# A nanobody against Nematocida TSR2

The target is pre-rRNA-processing protein TSR2 from Nematocida.

Target sequence: MLGVDASSKLFFTAIMGWEPITDMIEEGLAPEEIDVISASISDTLSEFGRINKTDSIVLDLEDFLHSVFEEYGVSVSDELLSELVELVMKIHNTKNKNRE

Starting nanobody, numbered sequentially rather than by an antibody scheme: QVQLVESGGGLVQAGGSLRLSCAASRRGFSFYVAAWFRQAPGKEREFVAKIDRFGGSTTYGDSVKGRFTISRDNAEYLVYLQMDSLKPEDTAVYYCAAGPGTSLERDLSLVRYWGQGTQVTVSS

Backbone model:
Amino acid sequence: MLGVDASSKLFFTAIMGWEPITDMIEEGLAPEEIDVISASISDTLSEFGRINKTDSIVLDLEDFLHSVFEEYGVSVSDELLSELVELVMKIHNTKNKNRE
Amino acid sequence: QVQLVESGGGLVQAGGSLRLSCAASRRGFSFYVAAWFRQAPGKEREFVAKIDRFGGSTTYGDSVKGRFTISRDNAEYLVYLQMDSLKPEDTAVYYCAAGPGTSLERDLSLVRYWGQGTQVTVSS
Repeated sequence: MLGVDASSKLFFTAIMGWEPITDMIEEGLAPEEIDVISASISDTLSEFGRINKTDSIVLDLEDFLHSVFEEYGVSVSDELLSELVELVMKIHNTKNKNRE
Repeated sequence: QVQLVESGGGLVQAGGSLRLSCAASRRGFSFYVAAWFRQAPGKEREFVAKIDRFGGSTTYGDSVKGRFTISRDNAEYLVYLQMDSLKPEDTAVYYCAAGPGTSLERDLSLVRYWGQGTQVTVSS
């Protein structure tokens, strides 16, 4: 997503700090692909104001992250995936604090 | 792994219309850009149409512009291709495609998932 660099950079940083990511990179995940994933998150969530944990988009985000990371042969617990989802949501909601 | 399943292909007379559907197997599909490609025998896969995640931005190949319309229903994880004013040259296998990047028409390596295709045959 062109021009969505602040949010996308924060999502990129969140993914780069996520425990399984180093092993996935060893298995072939390119940093350029992480940029694309981060931009997708930023672009998609930009259509929403604050997002509650029970909103359907949260389940969509969780499934998206699962789908993009599952091919690298690294076992990811539901807890680890949920931690990334929660961090992404926190980043998004912090940036959308005044958009109610 | 997202699975994409096309349907709606068939035999149609020139000048006719056909609507293709693509069903995605997972709810995370709303985070993907979707596209249609086609391949005639002995030719390379050709870009047909692309739609962004929310349906606001669409892009068409030059040969189908003005005749084909791409749309999507994110609540049902569906993408459609309405094909009007069909010509024999439109005969091909049509493939649904998805990827998280926005330039699927320029770089096929950005397509993460392909459907298995549905045959469209346009008779004169």

Every structure and every effect on binding described here is computed, not measured.

## CDR1 and its neighbors

What happens if the nanobody takes G to Q at position 28, S to F at position 30 and F to L at position 54? The mutant ranks far lower than the start, with no reliable pose. In CDR1, G28 hydrogen-bonds through its backbone to target D63, while S30 only grazes the surface. In CDR2, F54 rests on target T44, E47 and F48. Larger side chains may crowd CDR1, but the three swaps cannot be judged separately.

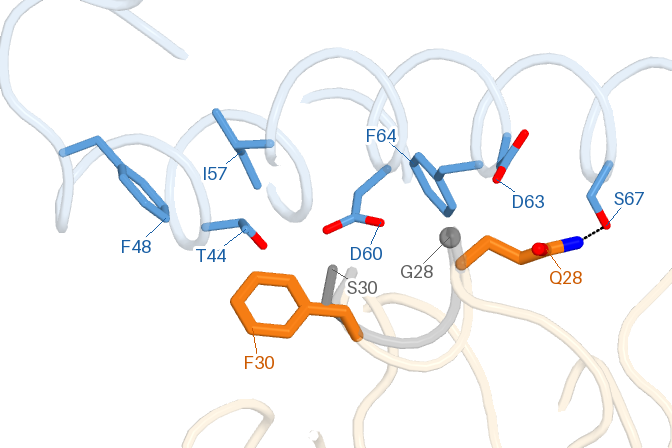
G to Q at position 28 and S to F at position 30 near target I57, D60 and D63, with old side chains gray, new ones orange and target residues blue. These views use one predicted model apiece and draw its polar contacts as dashes; the text follows the consensus of the predictions, so the two can differ.

What about R to N at position 26, G to N at position 28 and F to Y at position 31, all in CDR1? This mutant falls far behind the start in the prediction and cannot be placed with confidence. Binder R26 forms salt bridges with target D63 and E70, which neutral asparagine cannot do. Binder F31 sits among target I41, L45, I57, L61 and F64, where an added hydroxyl could be hard to accommodate.

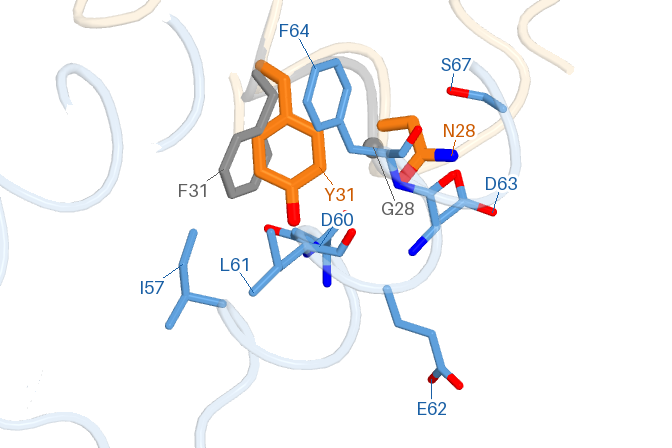
F to Y at position 31 and G to N at position 28, laid onto the earlier pose near target I57, L61, D63 and F64.

## CDR3 and the surface around target V36 and F64

How does P to L at position 100 fare alone? It outperforms the start in silico and is carried forward. In CDR3, proline lies against target V36 and F64; leucine keeps both and also reaches I37. Elsewhere, binder R27 gains a backbone hydrogen bond to target D63, while binder R112 lets go of target V68. The longer side chain probably covers this hydrophobic patch more fully.

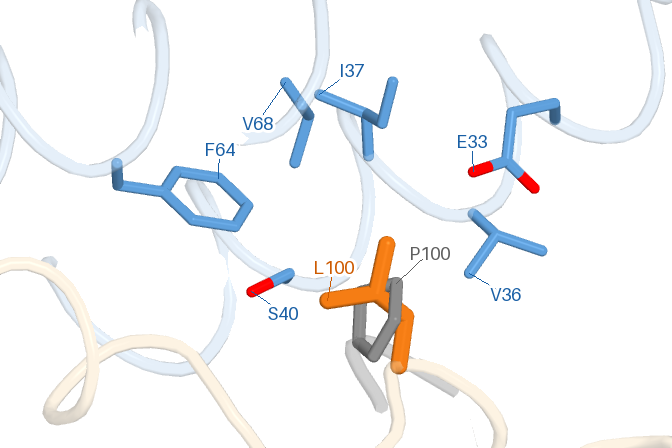
P to L at position 100 beside target V36, I37 and F64.

Suppose we now make R to K at position 26, L to N at position 100 and Y to K at position 113? The mutant scores far below the best design so far, and its pose is uncertain. Asparagine brings a polar amide to the hydrophobic patch. Lysine keeps the charge of binder R26 but has fewer hydrogen-bond donors, and binder Y113 gives up the hydroxyl that can bond to target E71. Any of these could contribute.

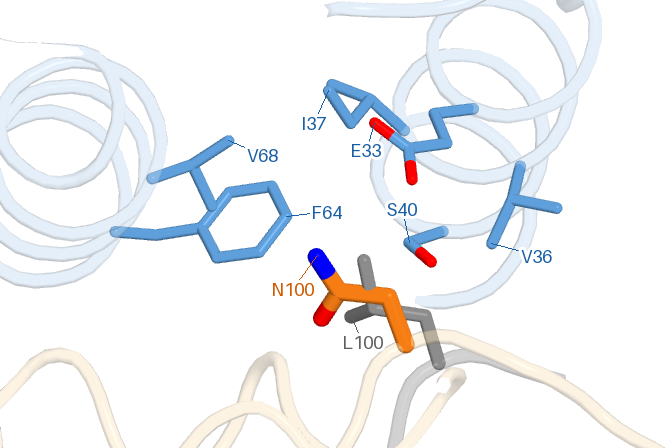
L to N at position 100 near target V36, I37 and F64.

## CDR2 and the target's T44 helix

What follows from F to L at position 31, F to D at position 54 and G to Q at position 101? The mutant underperforms badly in silico, with no dependable pose. Leucine may fill the hydrophobic site of binder F31 less well. Binder F54 now leans on target E47, so aspartate there could meet a like charge. Binder G101 has no lasting contact to lose.

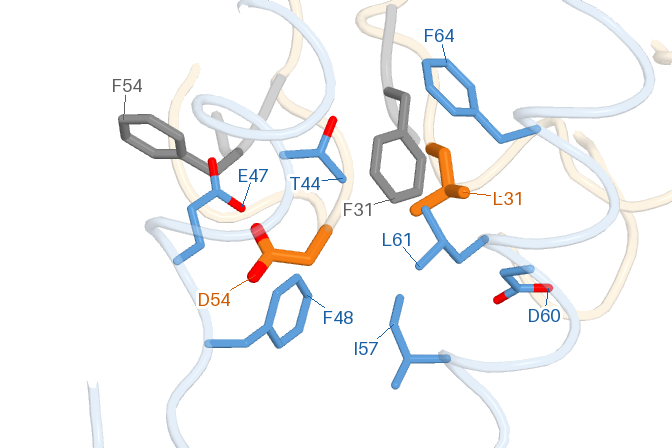
F to L at position 31 and F to D at position 54 near target T44, E47, I57 and F64.

And D to S at position 52, R to G at position 53 and E to D at position 105? The mutant comes out ahead in the prediction, and all three swaps are kept. Binder positions 52 and 105 make no stable contact before or after. Glycine gives up binder R53's salt bridge to target D43 and its hydrogen bond to S40, and binder F31 loses target S40 and I41. However, binder F54 now reaches target I57 and D60. Trimming CDR2 may let that ring settle in, though no swap is tested alone.

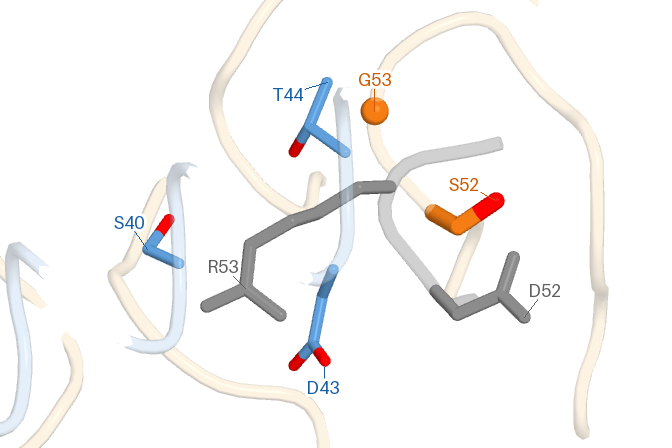
R to G at position 53 and D to S at position 52 near target S40, D43 and T44.

## CDR1 along the target's D60–S67 stretch

Where do S to T at position 30, Y to R at position 32 and G to L at position 56 leave us? The mutant ranks far lower than the best design so far, and the pose moves. Binder Y32 lies on target F64 and hydrogen-bonds to S67, whereas arginine only brushes F64. Binder T30 makes no lasting contact, and L56, like the glycine before it, skims target E47. Binder R27 also loses hydrogen bonds to target S56 and D63. Removing a ring from against target F64 is a plausible cause.

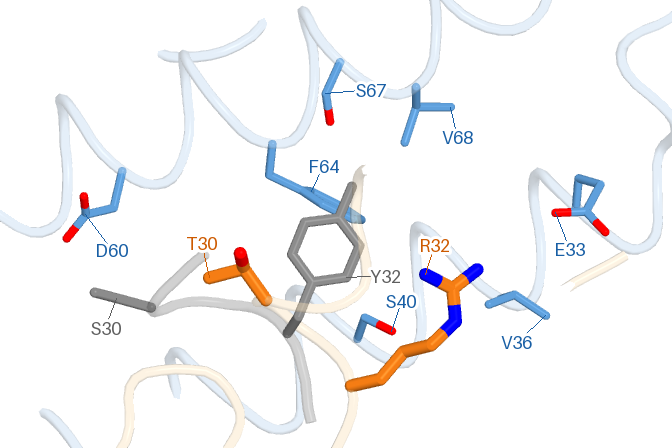
Y to R at position 32 and S to T at position 30 near target D60, F64 and S67.

What do R to F at position 27, T to R at position 102 and L to H at position 110 do? Together they are expected to reduce affinity sharply. Phenylalanine still touches target D60 and D63, but loses binder R27's salt bridge to D60, its hydrogen bonds and its contact with L59. In CDR3, H110 drops the leucine's contact with target V36, and R102 finds no partner. Both charge pairing and hydrophobic cover are lost, and either may matter.

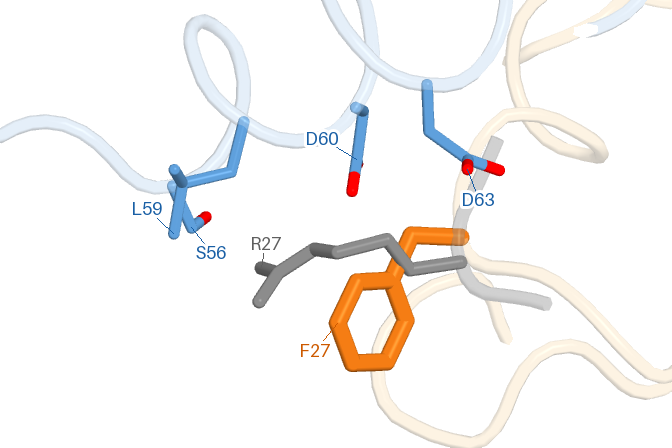
R to F at position 27 beside target S56, L59, D60 and D63.

What does Y to F at position 32 change by itself? The mutant ranks about level with the best design so far and is not kept. Without the hydroxyl, the hydrogen bond to target S67 disappears, but the ring stays on F64 and gains V68, as does binder L100. That hydrogen bond seems dispensable, or is offset by the extra packing.

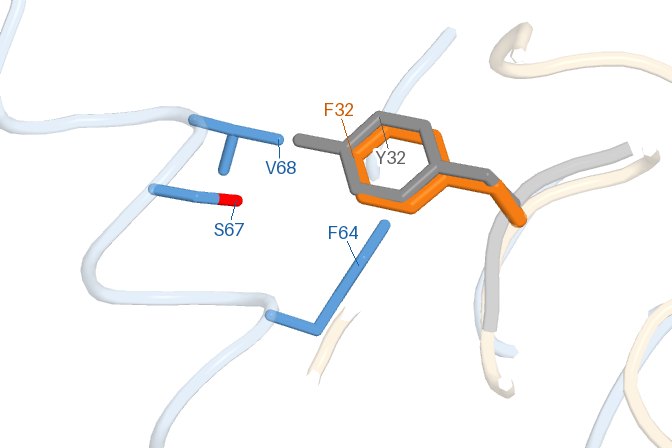
Y to F at position 32 beside target F64, S67 and V68.

How about R to K at position 27, S to I at position 30 and F to I at position 54? This mutant scores below the best design so far. Despite its charge, binder K27 does not retain the salt bridge to target D60 or the bond to the S56 backbone. Binder I30 packs against target D60, while I54 keeps target T44 and F48 but exchanges I57 and D60 for E47. The reach of arginine and phenylalanine may both be missed.

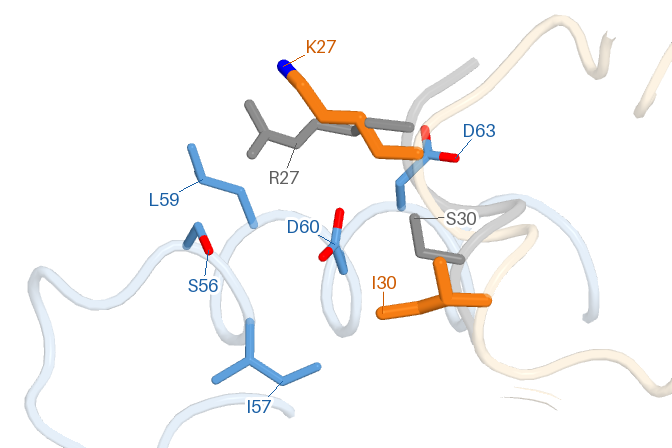
R to K at position 27 and S to I at position 30 near target S56, I57, D60 and D63.

What is the effect of R to E at position 26 alone? It is expected to reduce affinity. Binder R26 pairs with target D63 and E70, hydrogen-bonds to H66 and rests on S67; glutamate holds none of them. Neighboring binder R27 switches its salt bridge from target D60 to D63 and loses its bond to S56. A negative charge probably suits this acidic patch poorly, and its effect spreads along the loop.

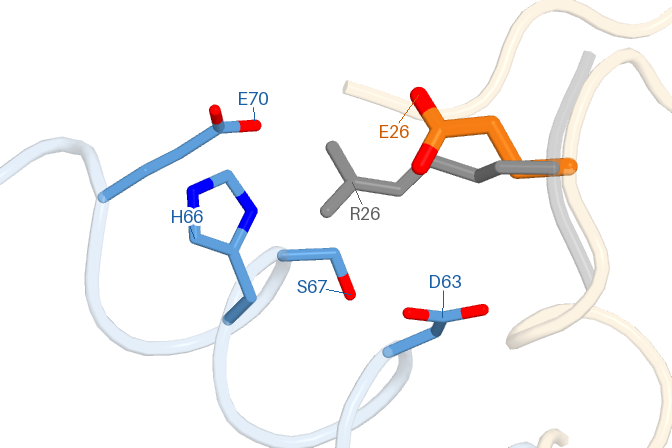
R to E at position 26 near target D63, H66, S67 and E70.

## The hydrophobic contacts across the three loops

What if Y to F at position 32 comes with G to F at position 56 and L to V at position 100? The mutant underperforms the best design so far in silico. Binder F32 again covers target F64 and V68, and F56 adds packing on target E47 and F48. Binder V100 keeps target V36 and F64 but loses the leucine's contact with S40, while binder F54 leaves target D60. Since the swap at 32 is neutral alone, suspicion falls on the other two.

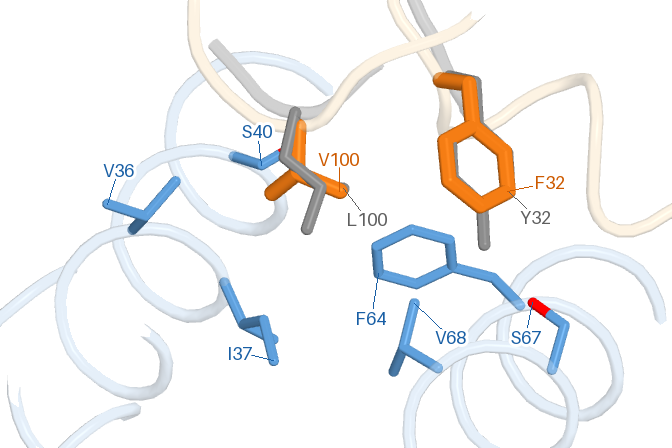
L to V at position 100 and Y to F at position 32 near target V36, S40, F64 and V68.

How does the design respond to Y to K at position 32, F to V at position 54 and G to T at position 101? It comes out far behind in the prediction, without a trustworthy pose. Two binder rings vanish together: Y32 from target F64, and F54 from target T44, F48, I57 and D60. Charged lysine and short valine are probably poor substitutes. Binder G101 only skims target S40, and threonine's role there is unclear.

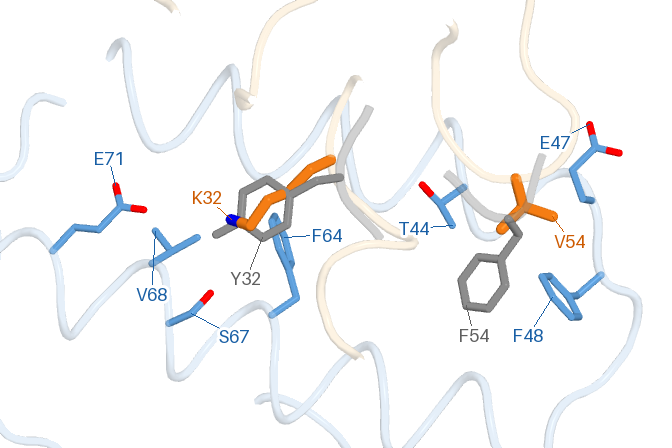
F to V at position 54 and Y to K at position 32 near target T44, F48 and F64.

What comes of G to I at position 101, T to D at position 102 and L to E at position 108, all in CDR3? The mutant ranks higher than the best design so far, and all three swaps are carried forward. Binder I101 packs on target V36, and L100 gains target V68, although Y113 loses a hydrogen bond to the target's S67 backbone. Fuller hydrophobic cover may explain the gain. Binder D102 and E108 have no stable partners, so contacts do not reveal their share.

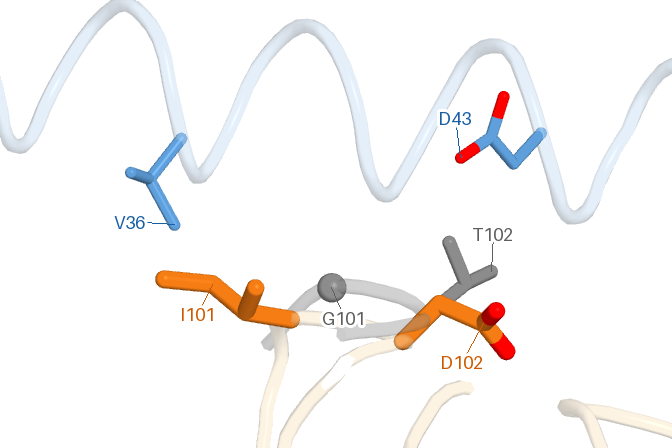
G to I at position 101 and T to D at position 102 near target V36 and D43.

What about F to N at position 31, F to L at position 54 and L to F at position 100? The mutant scores far below the best design so far, and no convincing pose emerges. Asparagine puts a small polar group where binder F31 meets target L45, I57, L61 and F64. Leucine shortens binder position 54, and a ring at 100 may be too bulky among target V36, I37, F64 and V68. These possibilities cannot be separated.

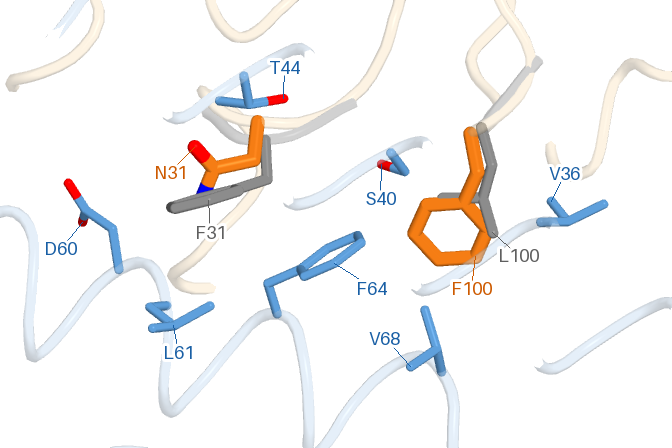
F to N at position 31 and L to F at position 100, laid onto the earlier pose near target V36, L61 and F64.

And R to W at position 26, L to I at position 100 and R to Q at position 112? A large drop in affinity is predicted, with the pose left unresolved. Neutral side chains cannot replace the salt bridges from binder R26 to target D63 and E70, or from binder R112 to target E33. Isoleucine branches closer to the backbone than leucine and may also fit differently.

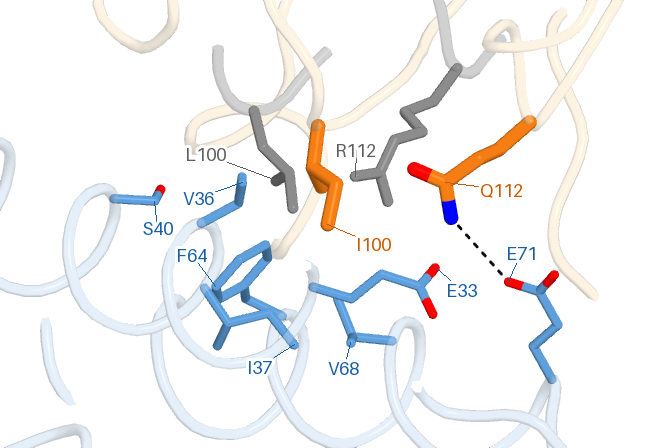
L to I at position 100 and R to Q at position 112 near target E33, V36, I37 and F64.

## What the target wants

The best design overall carries S52, G53, L100, I101, D102, D105 and E108. It ranks far higher than the start, with a confidently predicted interface.

Final sequence: QVQLVESGGGLVQAGGSLRLSCAASRRGFSFYVAAWFRQAPGKEREFVAKISGFGGSTTYGDSVKGRFTISRDNAEYLVYLQMDSLKPEDTAVYYCAAGLIDSLDRDESLVRYWGQGTQVTVSS

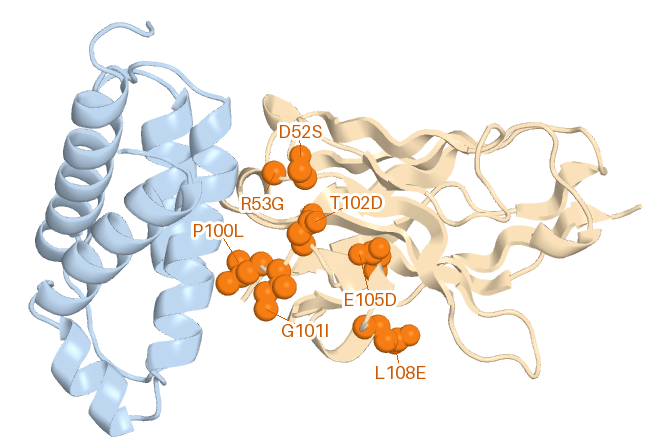
The final complex, with the target pale blue, the binder pale orange and side chains that differ from the start as orange spheres.

The predictions favor hydrophobic side chains on the target's exposed helices. Binder F31 sits among target L45, I57, L61 and F64, and binder F54 spans target T44, F48 and I57. Binder position 32 takes either Y or F against target F64. Leucine at binder position 100, the only swap shown to help by itself, covers target V36, I37, F64 and V68, with binder I101 adding to the cover of V36.

Around these, the predictions favor arginines facing acidic residues: binder R26 with target D63 and E70, binder R27 with target D60, and binder R112 with target E33. Not every salt bridge is needed, since the design improves in the mutant that removes binder R53.

The predictions argue against a negative charge at binder position 26. With less certainty, because these swaps come in groups, they also disfavor replacing G28, exchanging the arginines at 26 or 27 even for lysine, and putting smaller or more polar side chains at 31, 32, 54 or 100.